# Design review: a minibinder for a NifU N-terminal domain-containing protein

The target was the NIF system FeS cluster assembly NifU N-terminal domain-containing protein from Alphaproteobacteria, or possibly one domain of it.

Target sequence: MSDDSDLIKLYSARILALAADIPHIGTLETPMGQSSKRAPLCGSTVRVDLTLADGRVADFAQDVKACALGQAAASVVGSHVIGASRAQLQQARDQLAAMLKDNGPVPDAPFDELEVLIPAREYGNRHGSILLSLDATLDAFDQAQNAACA

Starting binder sequence: GLDEILVAIFRKYKGKRKKIIKNLIKYYKKKGKIKELARLIKKVLKKMDEKERKELLTSLGVVLAIFDDDKLDMEFFKALNQ

The two are predicted to dock like this:
């Protein structure tokens, strides 16, 4: 983060388009798992409702209150989450964190569109908001699995 | 309504989109009505073709980045997705 021009590059048309059209906004009537996560530095929040079928996400809803970067991340997650296994979601979360924090490669398909967030590497205080949708989804997934085993 | 008027203005004054957006954000922010502005912008975007939407979103992104206001962003984008 060296000057104001870097922030302008970060708020690209692609980031704004994703942030403006987040899929699955809302709640589920009968969720199997629910989670709400908050990023302490910026105050962003994401709530996820989901159901599972055969160990994969079957239904998904999210409520997102975040900056443009967190909104864009939630948009990509929401676009690809149906049919995802826990392993795929955990891998996406780990790859996204490495991409942002450790100059790692873009996450594997189907979450490779998270590449749009490469410019956010320089904005460490925003990384929590960017990871929030996946964190909430993984927590909700685990709650849904625990409820199914009970 | 106002969304149709604004679409016509953005189409006629392509070189002034950033200035128009900046003034709209200033006005609505001062009045505590950022949610209303976001809803208006959503209606405007729906009435534009893909090229027009990309150009408007580019201008919007520049202006939002200049404001650099996390609370404004959160309120704006939440309402934009409603």
């Amino acid at each position: 983060m060296s000057d104001d021009s870097d922030l302008i590059k970060l708020y690209s048309a692609r980031i704004l388009a994703l942030a403006a059209d987040i899929p699955h906004i809302g709640t589920l009537e009968t969720p199997m798992g629910q989670s709400s996560k908050r990023a302490p530095l910026c105050g962003s929040t994401v709530r996820v409702d989901l159901t599972l079928a055969d160990g994969r996400v079957a239904d998904f809803a999210q409520d997102v209150k975040a900056c443009a970067l967190g909104q864009a991340a939630a948009s990509v997650v929401g676009s690809h989450v149906i049919g995802a296994s826990r392993a795929q979601l955990q891998q996406a979360r780990d790859q996204l964190a490495a991409m942002l924090k450790d100059n790692g490669p873009v996450p594997d398909a189907p979450f490779d569109e998270l590449e749009v967030l490469i410019p956010a590497r320089e904005y460490g205080n925003r990384h929590g908001s960017i990871l929030l949708s996946l964190d909430a989804t993984l927590d909700a997934f685990d709650q849904a699995q625990n409820a199914a085993c009970a | 309504g106002l969304d149709e008027i604004l679409v016509a203005i953005f189409r006629k004054y392509k070189g002034k989109r950033k200035k128009i957006i900046k003034n709209l954000i200033k006005y609505y922010k001062k009045k505590g009505k950022i949610k209303e502005l976001a809803r208006l912008i959503k209606k405007v975007l729906k009435k534009m073709d893909e090229k027009e939407r990309k150009e408007l979103l580019t201008s919007l992104g520049v202006v939002l980045a200049i404001f650099d206001d996390d609370k404004l962003d959160m309120e704006f984008f939440k309402a934009l997705n409603q």

All structures here were computed, and every verdict on binding was predicted from them rather than measured.

Step 1. The predicted effect of L57→I was to weaken binding. In the starting design, which served as the first incumbent, L57 sat on the binder's fourth helix and rested against L16 and A17 on a target helix. The isoleucine variant could not be placed on the target with confidence, so it had no new contacts to compare. Isoleucine is as hydrophobic as leucine but branches closer to the backbone, which suggested that shape mattered here. The replacement was dropped.

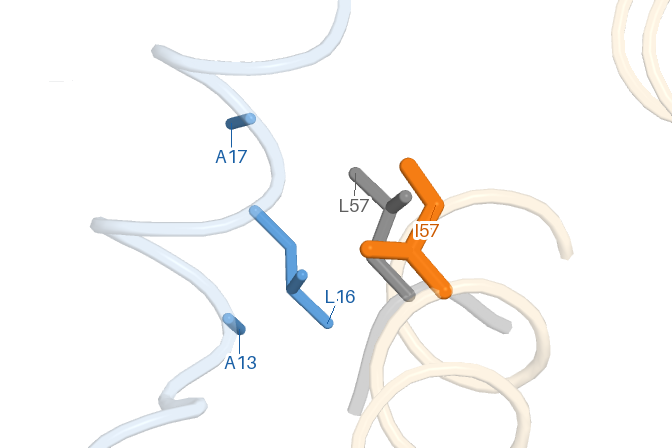
L57→I beside target residues A13, L16 and A17, with the old side chain in gray, the new one in orange and the target's residues in blue. These views use one predicted model apiece and draw its polar contacts as dashes; some don't hold up in repeat predictions, and the text doesn't count them.

Step 2. Predicted binding by the L57→H variant trailed that of the incumbent. The leucine's nonpolar contact with target L16 and A17 again gave way to an uncertain model of the complex. A flat, polar imidazole ring was probably a poor partner for side chains that offer no hydrogen bonds. The binder kept L57.

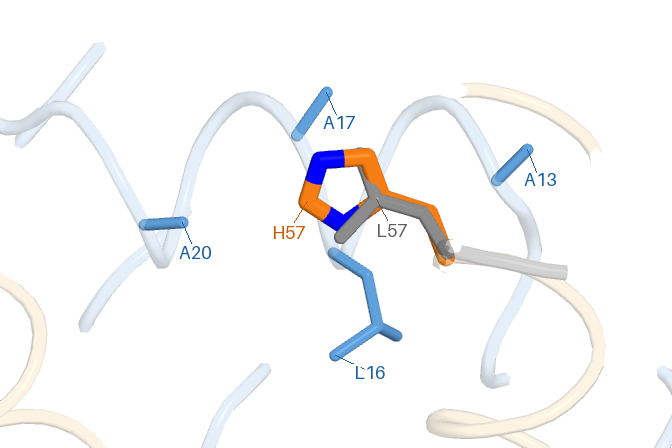
L57→H with target residues A13, L16, A17 and A20.

Step 3. When L64→D was introduced into the incumbent, modelled binding was weakened. L64, further along the fourth helix, had leaned on Y11 in a target loop, and with aspartate no reliable binding arrangement emerged. The likely cost was the loss of hydrophobic cover for the tyrosine ring, together with a charge that would have to shed water to sit there. L64 stayed.

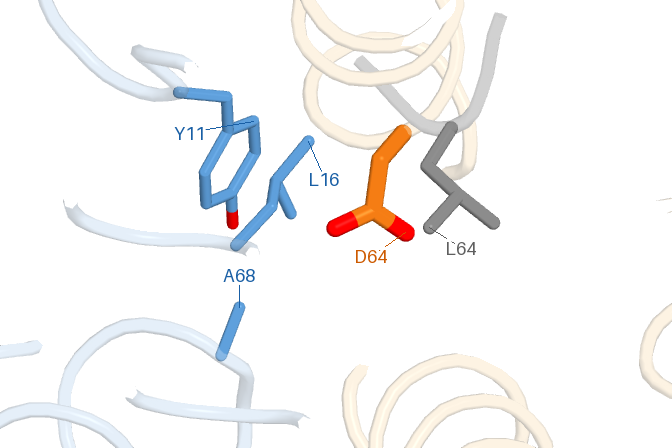
L64→D with target residues Y11, L16 and A68.

Step 4. What L80→M did to predicted binding was strengthen it. This position on the binder's fifth helix touched target A20 both before and after the replacement. Elsewhere, binder L57 picked up a contact with target A13. Methionine is longer and more flexible than leucine and may have let the binder settle more closely against that target helix, although the unchanged partner at position 80 left the cause unclear. The variant became the incumbent.

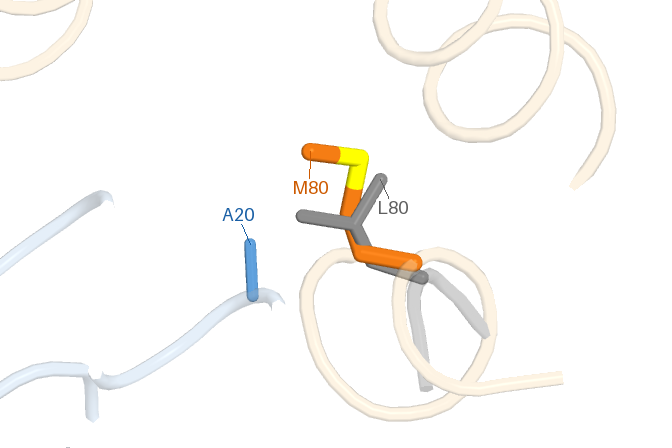
L80→M with target residue A20.

Step 5. Binding by the variant carrying L64→A and N81→Q was predicted to fall far short of the incumbent's. Binder L64 had covered target Y11. N81, near the binder's C-terminus, had hydrogen-bonded to the backbone of target A19, D21 and I22 while also lying against I22. The variant had no trustworthy placement. Alanine would remove most of the cover on the tyrosine, and glutamine's extra methylene could push the amide out of register with the backbone. Their shares of the loss could not be separated, and neither was kept.

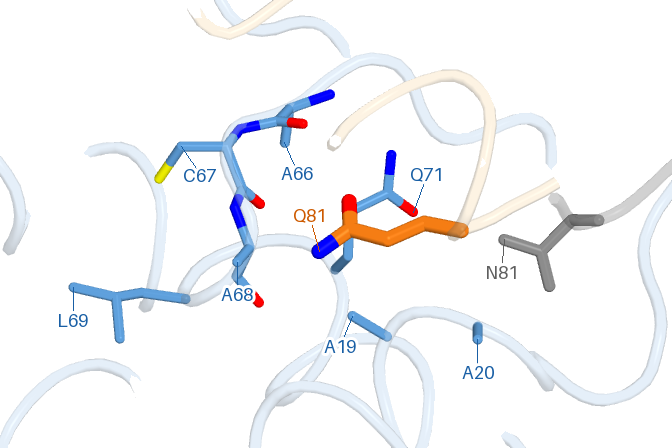
N81→Q in the variant laid onto the earlier design's pose, with target residues including A19, A20 and Q71.

Step 6. With D73→E introduced into the incumbent, computed binding improved. D73, on the fifth helix, had hydrogen-bonded to target Y11 and touched C67. Glutamate preserved both interactions, lay against Y11 as well, and added a hydrogen bond to the backbone of target A68. The extra methylene apparently carried the same charge far enough to link the tyrosine with the start of a target helix. E73 was carried forward.

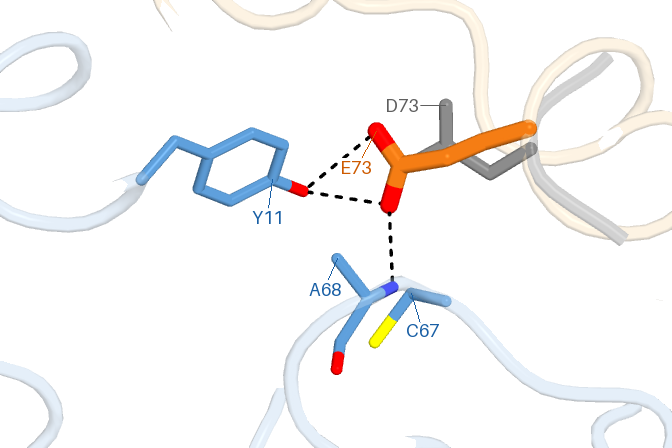
D73→E with target residues Y11, C67 and A68.

Step 7. A65→V left predicted binding about where it was. A65, on the fourth helix, had touched target L7 and I8, whereas valine touched L7 and Y11. Binder K42 gained a hydrogen bond to the backbone of target A20, but binder D68 lost its salt bridge to target R126. The larger side chain seemed to exchange contacts without a net benefit, and the incumbent retained A65.

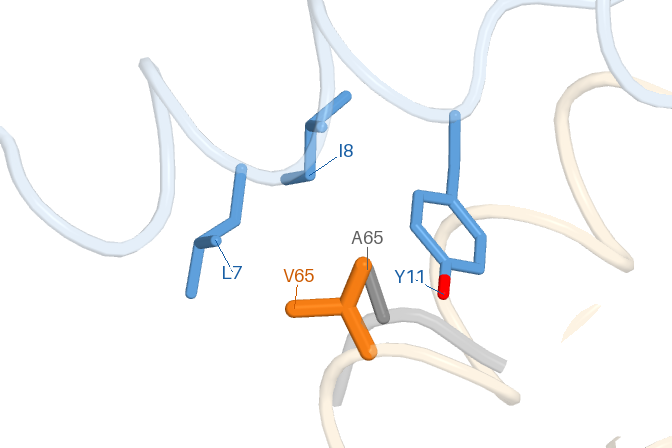
A65→V with target residues L7, I8 and Y11.

Step 8. The variant combining L60→Y and F77→L lagged far behind the incumbent in predicted binding. L60, on the fourth helix, had met target L16. F77, on the fifth, had been seated among target L16, A19, A68 and Q71, bridging two helical segments. The model could not settle on a position for the variant. Leucine may have underfilled the space held by the phenyl ring, or tyrosine may have crowded L16, but neither replacement was tested alone. Both were discarded.

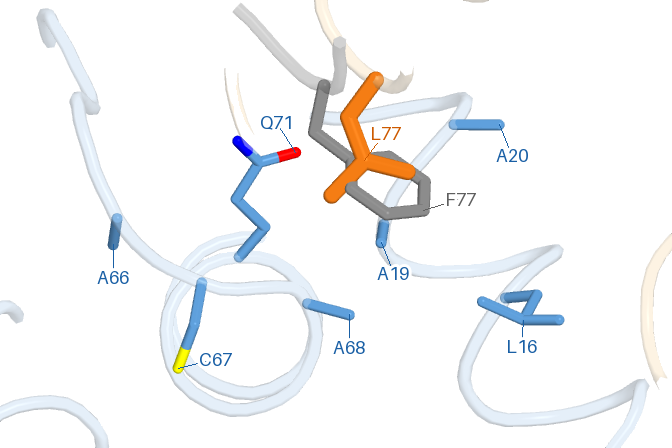
F77→L with target residues including L16, A19, A68 and Q71.

Step 9. When K78→H was made in the incumbent, binding was predicted to improve. K78, on the fifth helix, had formed a salt bridge with D63 on a target strand. Histidine hydrogen-bonded to D63 instead and also rested against target K65. A compact, mostly neutral ring plausibly suited a strand bearing both charges better than another lysine did. The gain came even though binder D68 now lay near the like-charged target D4. H78 joined the incumbent.

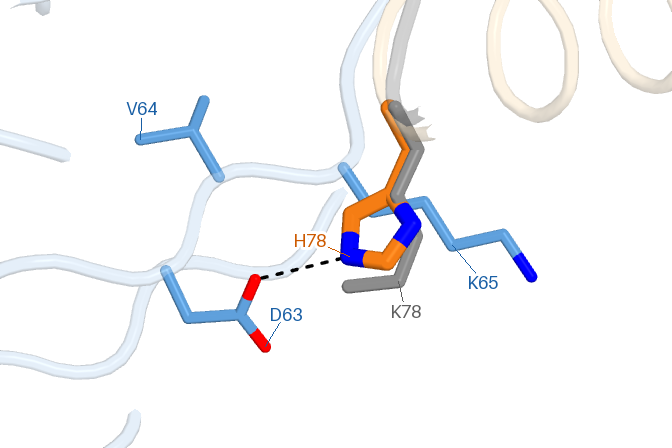
K78→H with target residues D63, V64 and K65.

Step 10. The predicted effect of E73→K together with F77→Y was to weaken binding greatly. Binder E73 had hydrogen-bonded to target Y11 and the A68 backbone, and binder F77 had filled the neighboring site beside L16 and A19. No dependable complex was obtained for the variant. Lysine reversed the charge and could not accept hydrogen bonds as the carboxylate could, while tyrosine brought a hydroxyl to a largely nonpolar site. Either could have been responsible, and the incumbent stood.

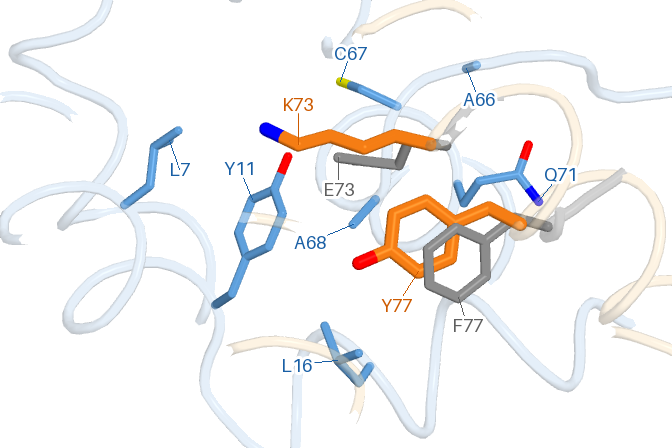
E73→K and F77→Y in the variant laid onto the earlier design's pose, with target residues including Y11, L16, C67, A68 and Q71.

Step 11. Modelled binding by the variant with L60→Q and V62→I was much poorer than the incumbent's. On the fourth helix, L60 had only grazed target L16, and V62 had rested on target I8. How the variant would sit on the target was uncertain. A light contact and a conservative replacement did not readily explain so large a loss. Glutamine may have disturbed the binder's own hydrophobic packing, or isoleucine may have been too bulky beside I8. Neither replacement was adopted.

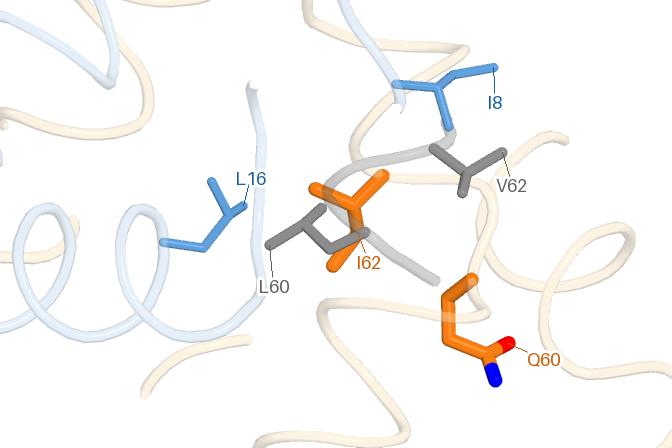
L60→Q and V62→I in the variant laid onto the earlier design's pose, with target residues I8 and L16.

Step 12. Introducing M48→F and D70→E into the incumbent improved predicted binding. Position 48, in a binder loop, made no consistent contact with the target as either residue. On the fifth helix, D70 had formed a salt bridge with target R126, and glutamate kept it while also lying along the arginine. Binder A65 gained contact with target Y11, and binder D68 with target L7. The longer acid offered the more visible explanation, but F48 might have acted through the binder's fold, so neither could be credited alone. Both were carried forward.

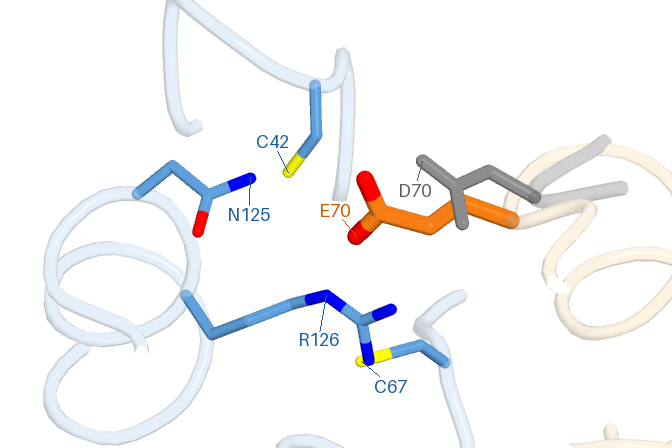
D70→E with target residues C42, C67, N125 and R126.

Step 13. What L57→E and E73→D together did to computed binding was weaken it sharply. Glutamate at binder position 57 still touched target A13 and A17 but lost the leucine's contact with L16. Aspartate at position 73 kept its hydrogen bond and contact with target Y11 but no longer reached C67 or the A68 backbone. Both probably contributed, since other departures from L57 had fared poorly and the shorter acid undid the replacement made in step 6. The incumbent kept L57 and E73.

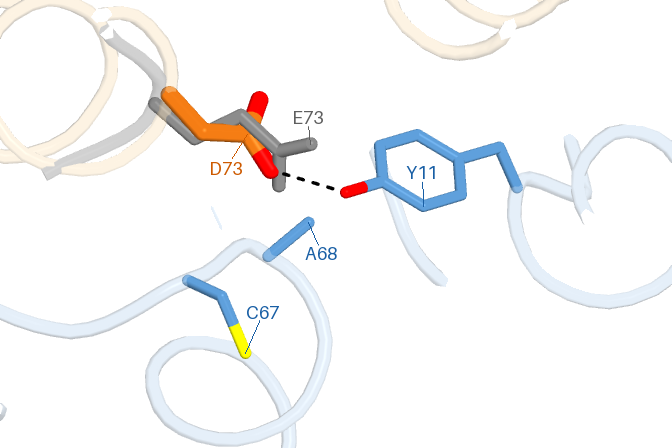
E73→D with target residues Y11, C67 and A68.

Step 14. Binding by the M74→K variant was predicted to trail the incumbent's. M74, on the fifth helix, had lain across target S44, K65 and A66. Lysine held on to K65 and A66 and formed a hydrogen bond to the backbone of target C42, but lost S44. The new bond evidently did not compensate, perhaps because a positive charge was costly to bury and unwelcome beside target K65. M74 remained.

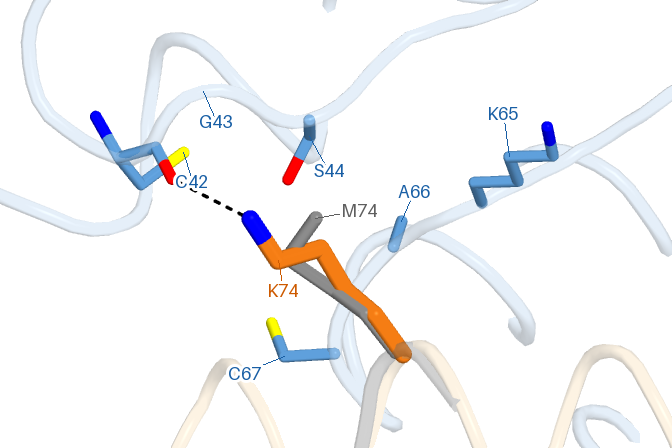
M74→K with target residues including C42, S44, K65 and A66.

Step 15. When M80→V was introduced into the incumbent, predicted binding was weakened. Valine still touched target A20, as methionine had, so the contacts alone did not explain the result. Taken with step 4, it suggested that a long, flexible side chain fitted this position better than a shorter, branched one. Valine's lower preference for helices may also have counted. M80 was retained.

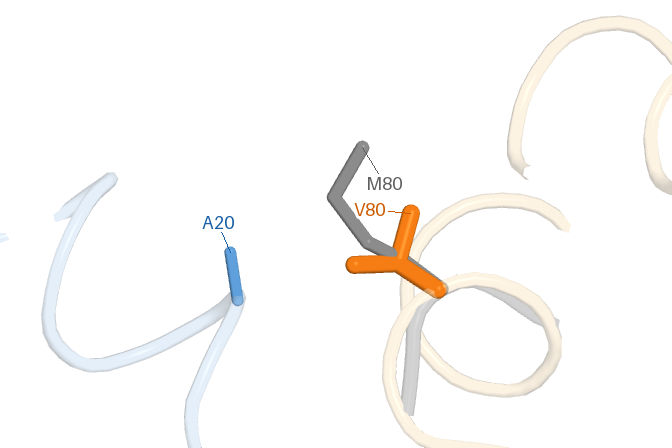
M80→V with target residue A20.

Step 16. The effect of E73→A on predicted binding was to weaken it severely. Alanine removed the carboxylate that had hydrogen-bonded to target Y11 and the A68 backbone, along with most of the side chain that had lain against Y11 and C67. The variant's position on the target could no longer be modelled with confidence. As a lone replacement, it pointed to E73 as an anchor and made it plausible that losing this residue had also hurt in step 10. The binder kept E73.

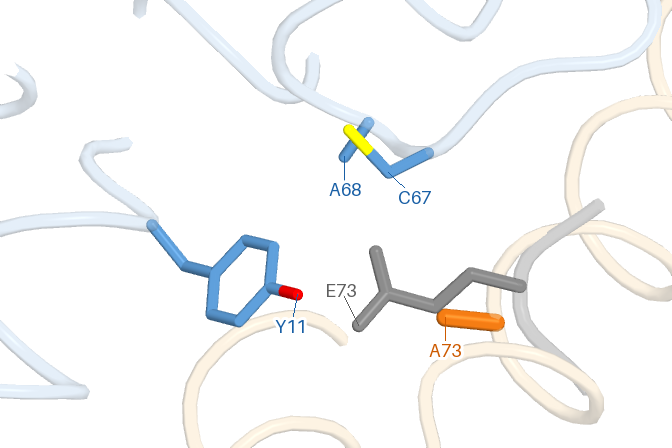
E73→A with target residues Y11, C67 and A68.

The best design overall was the incumbent from step 12, carrying M48→F, D70→E, D73→E, K78→H and L80→M. Its predicted binding was far better than the starting design's, and its interface was modelled with confidence.

Final binder sequence: GLDEILVAIFRKYKGKRKKIIKNLIKYYKKKGKIKELARLIKKVLKKFDEKERKELLTSLGVVLAIFDDEKLEMEFFHAMNQ

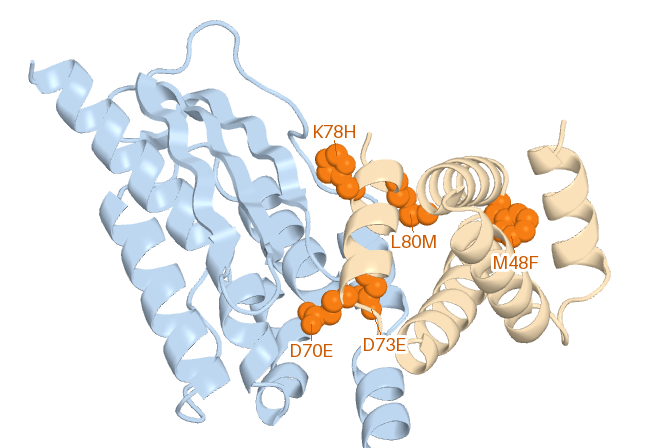
The whole final complex, with the target in pale blue, the binder in pale orange and the side chains that differ from the start as orange spheres.

Against this target, the predictions favored a hydrophobic face on the binder's fourth helix. Leucine at 57 covered target A13, L16 and A17, leucine at 64 covered Y11, and either alanine or valine served at 65 beside L7. On the fifth helix they favored methionine at 74 over target S44, K65 and A66, and methionine at 80 against A20. Binder F77 filled the site among target L16, A19, A68 and Q71, while L60 and V62 met L16 and I8. These three were replaced only in pairs, so their individual importance remained an inference.

Among polar residues, the predictions most clearly favored glutamate at binder position 73, long enough to reach both target Y11 and the A68 backbone. They also preferred histidine to lysine at 78, beside target D63 and K65. The best design held acids at 68 and 70 against target R126 and asparagine at 81 against the backbone of A19, D21 and I22, though none of these was tested alone.

The predictions argued against isoleucine or polar residues at binder position 57, aspartate at 64, a shortened side chain at 73, lysine at 74 and valine at 80. Charge fared poorly where it displaced a hydrophobic contact, and even among chemically similar side chains, length and branching could change the outcome.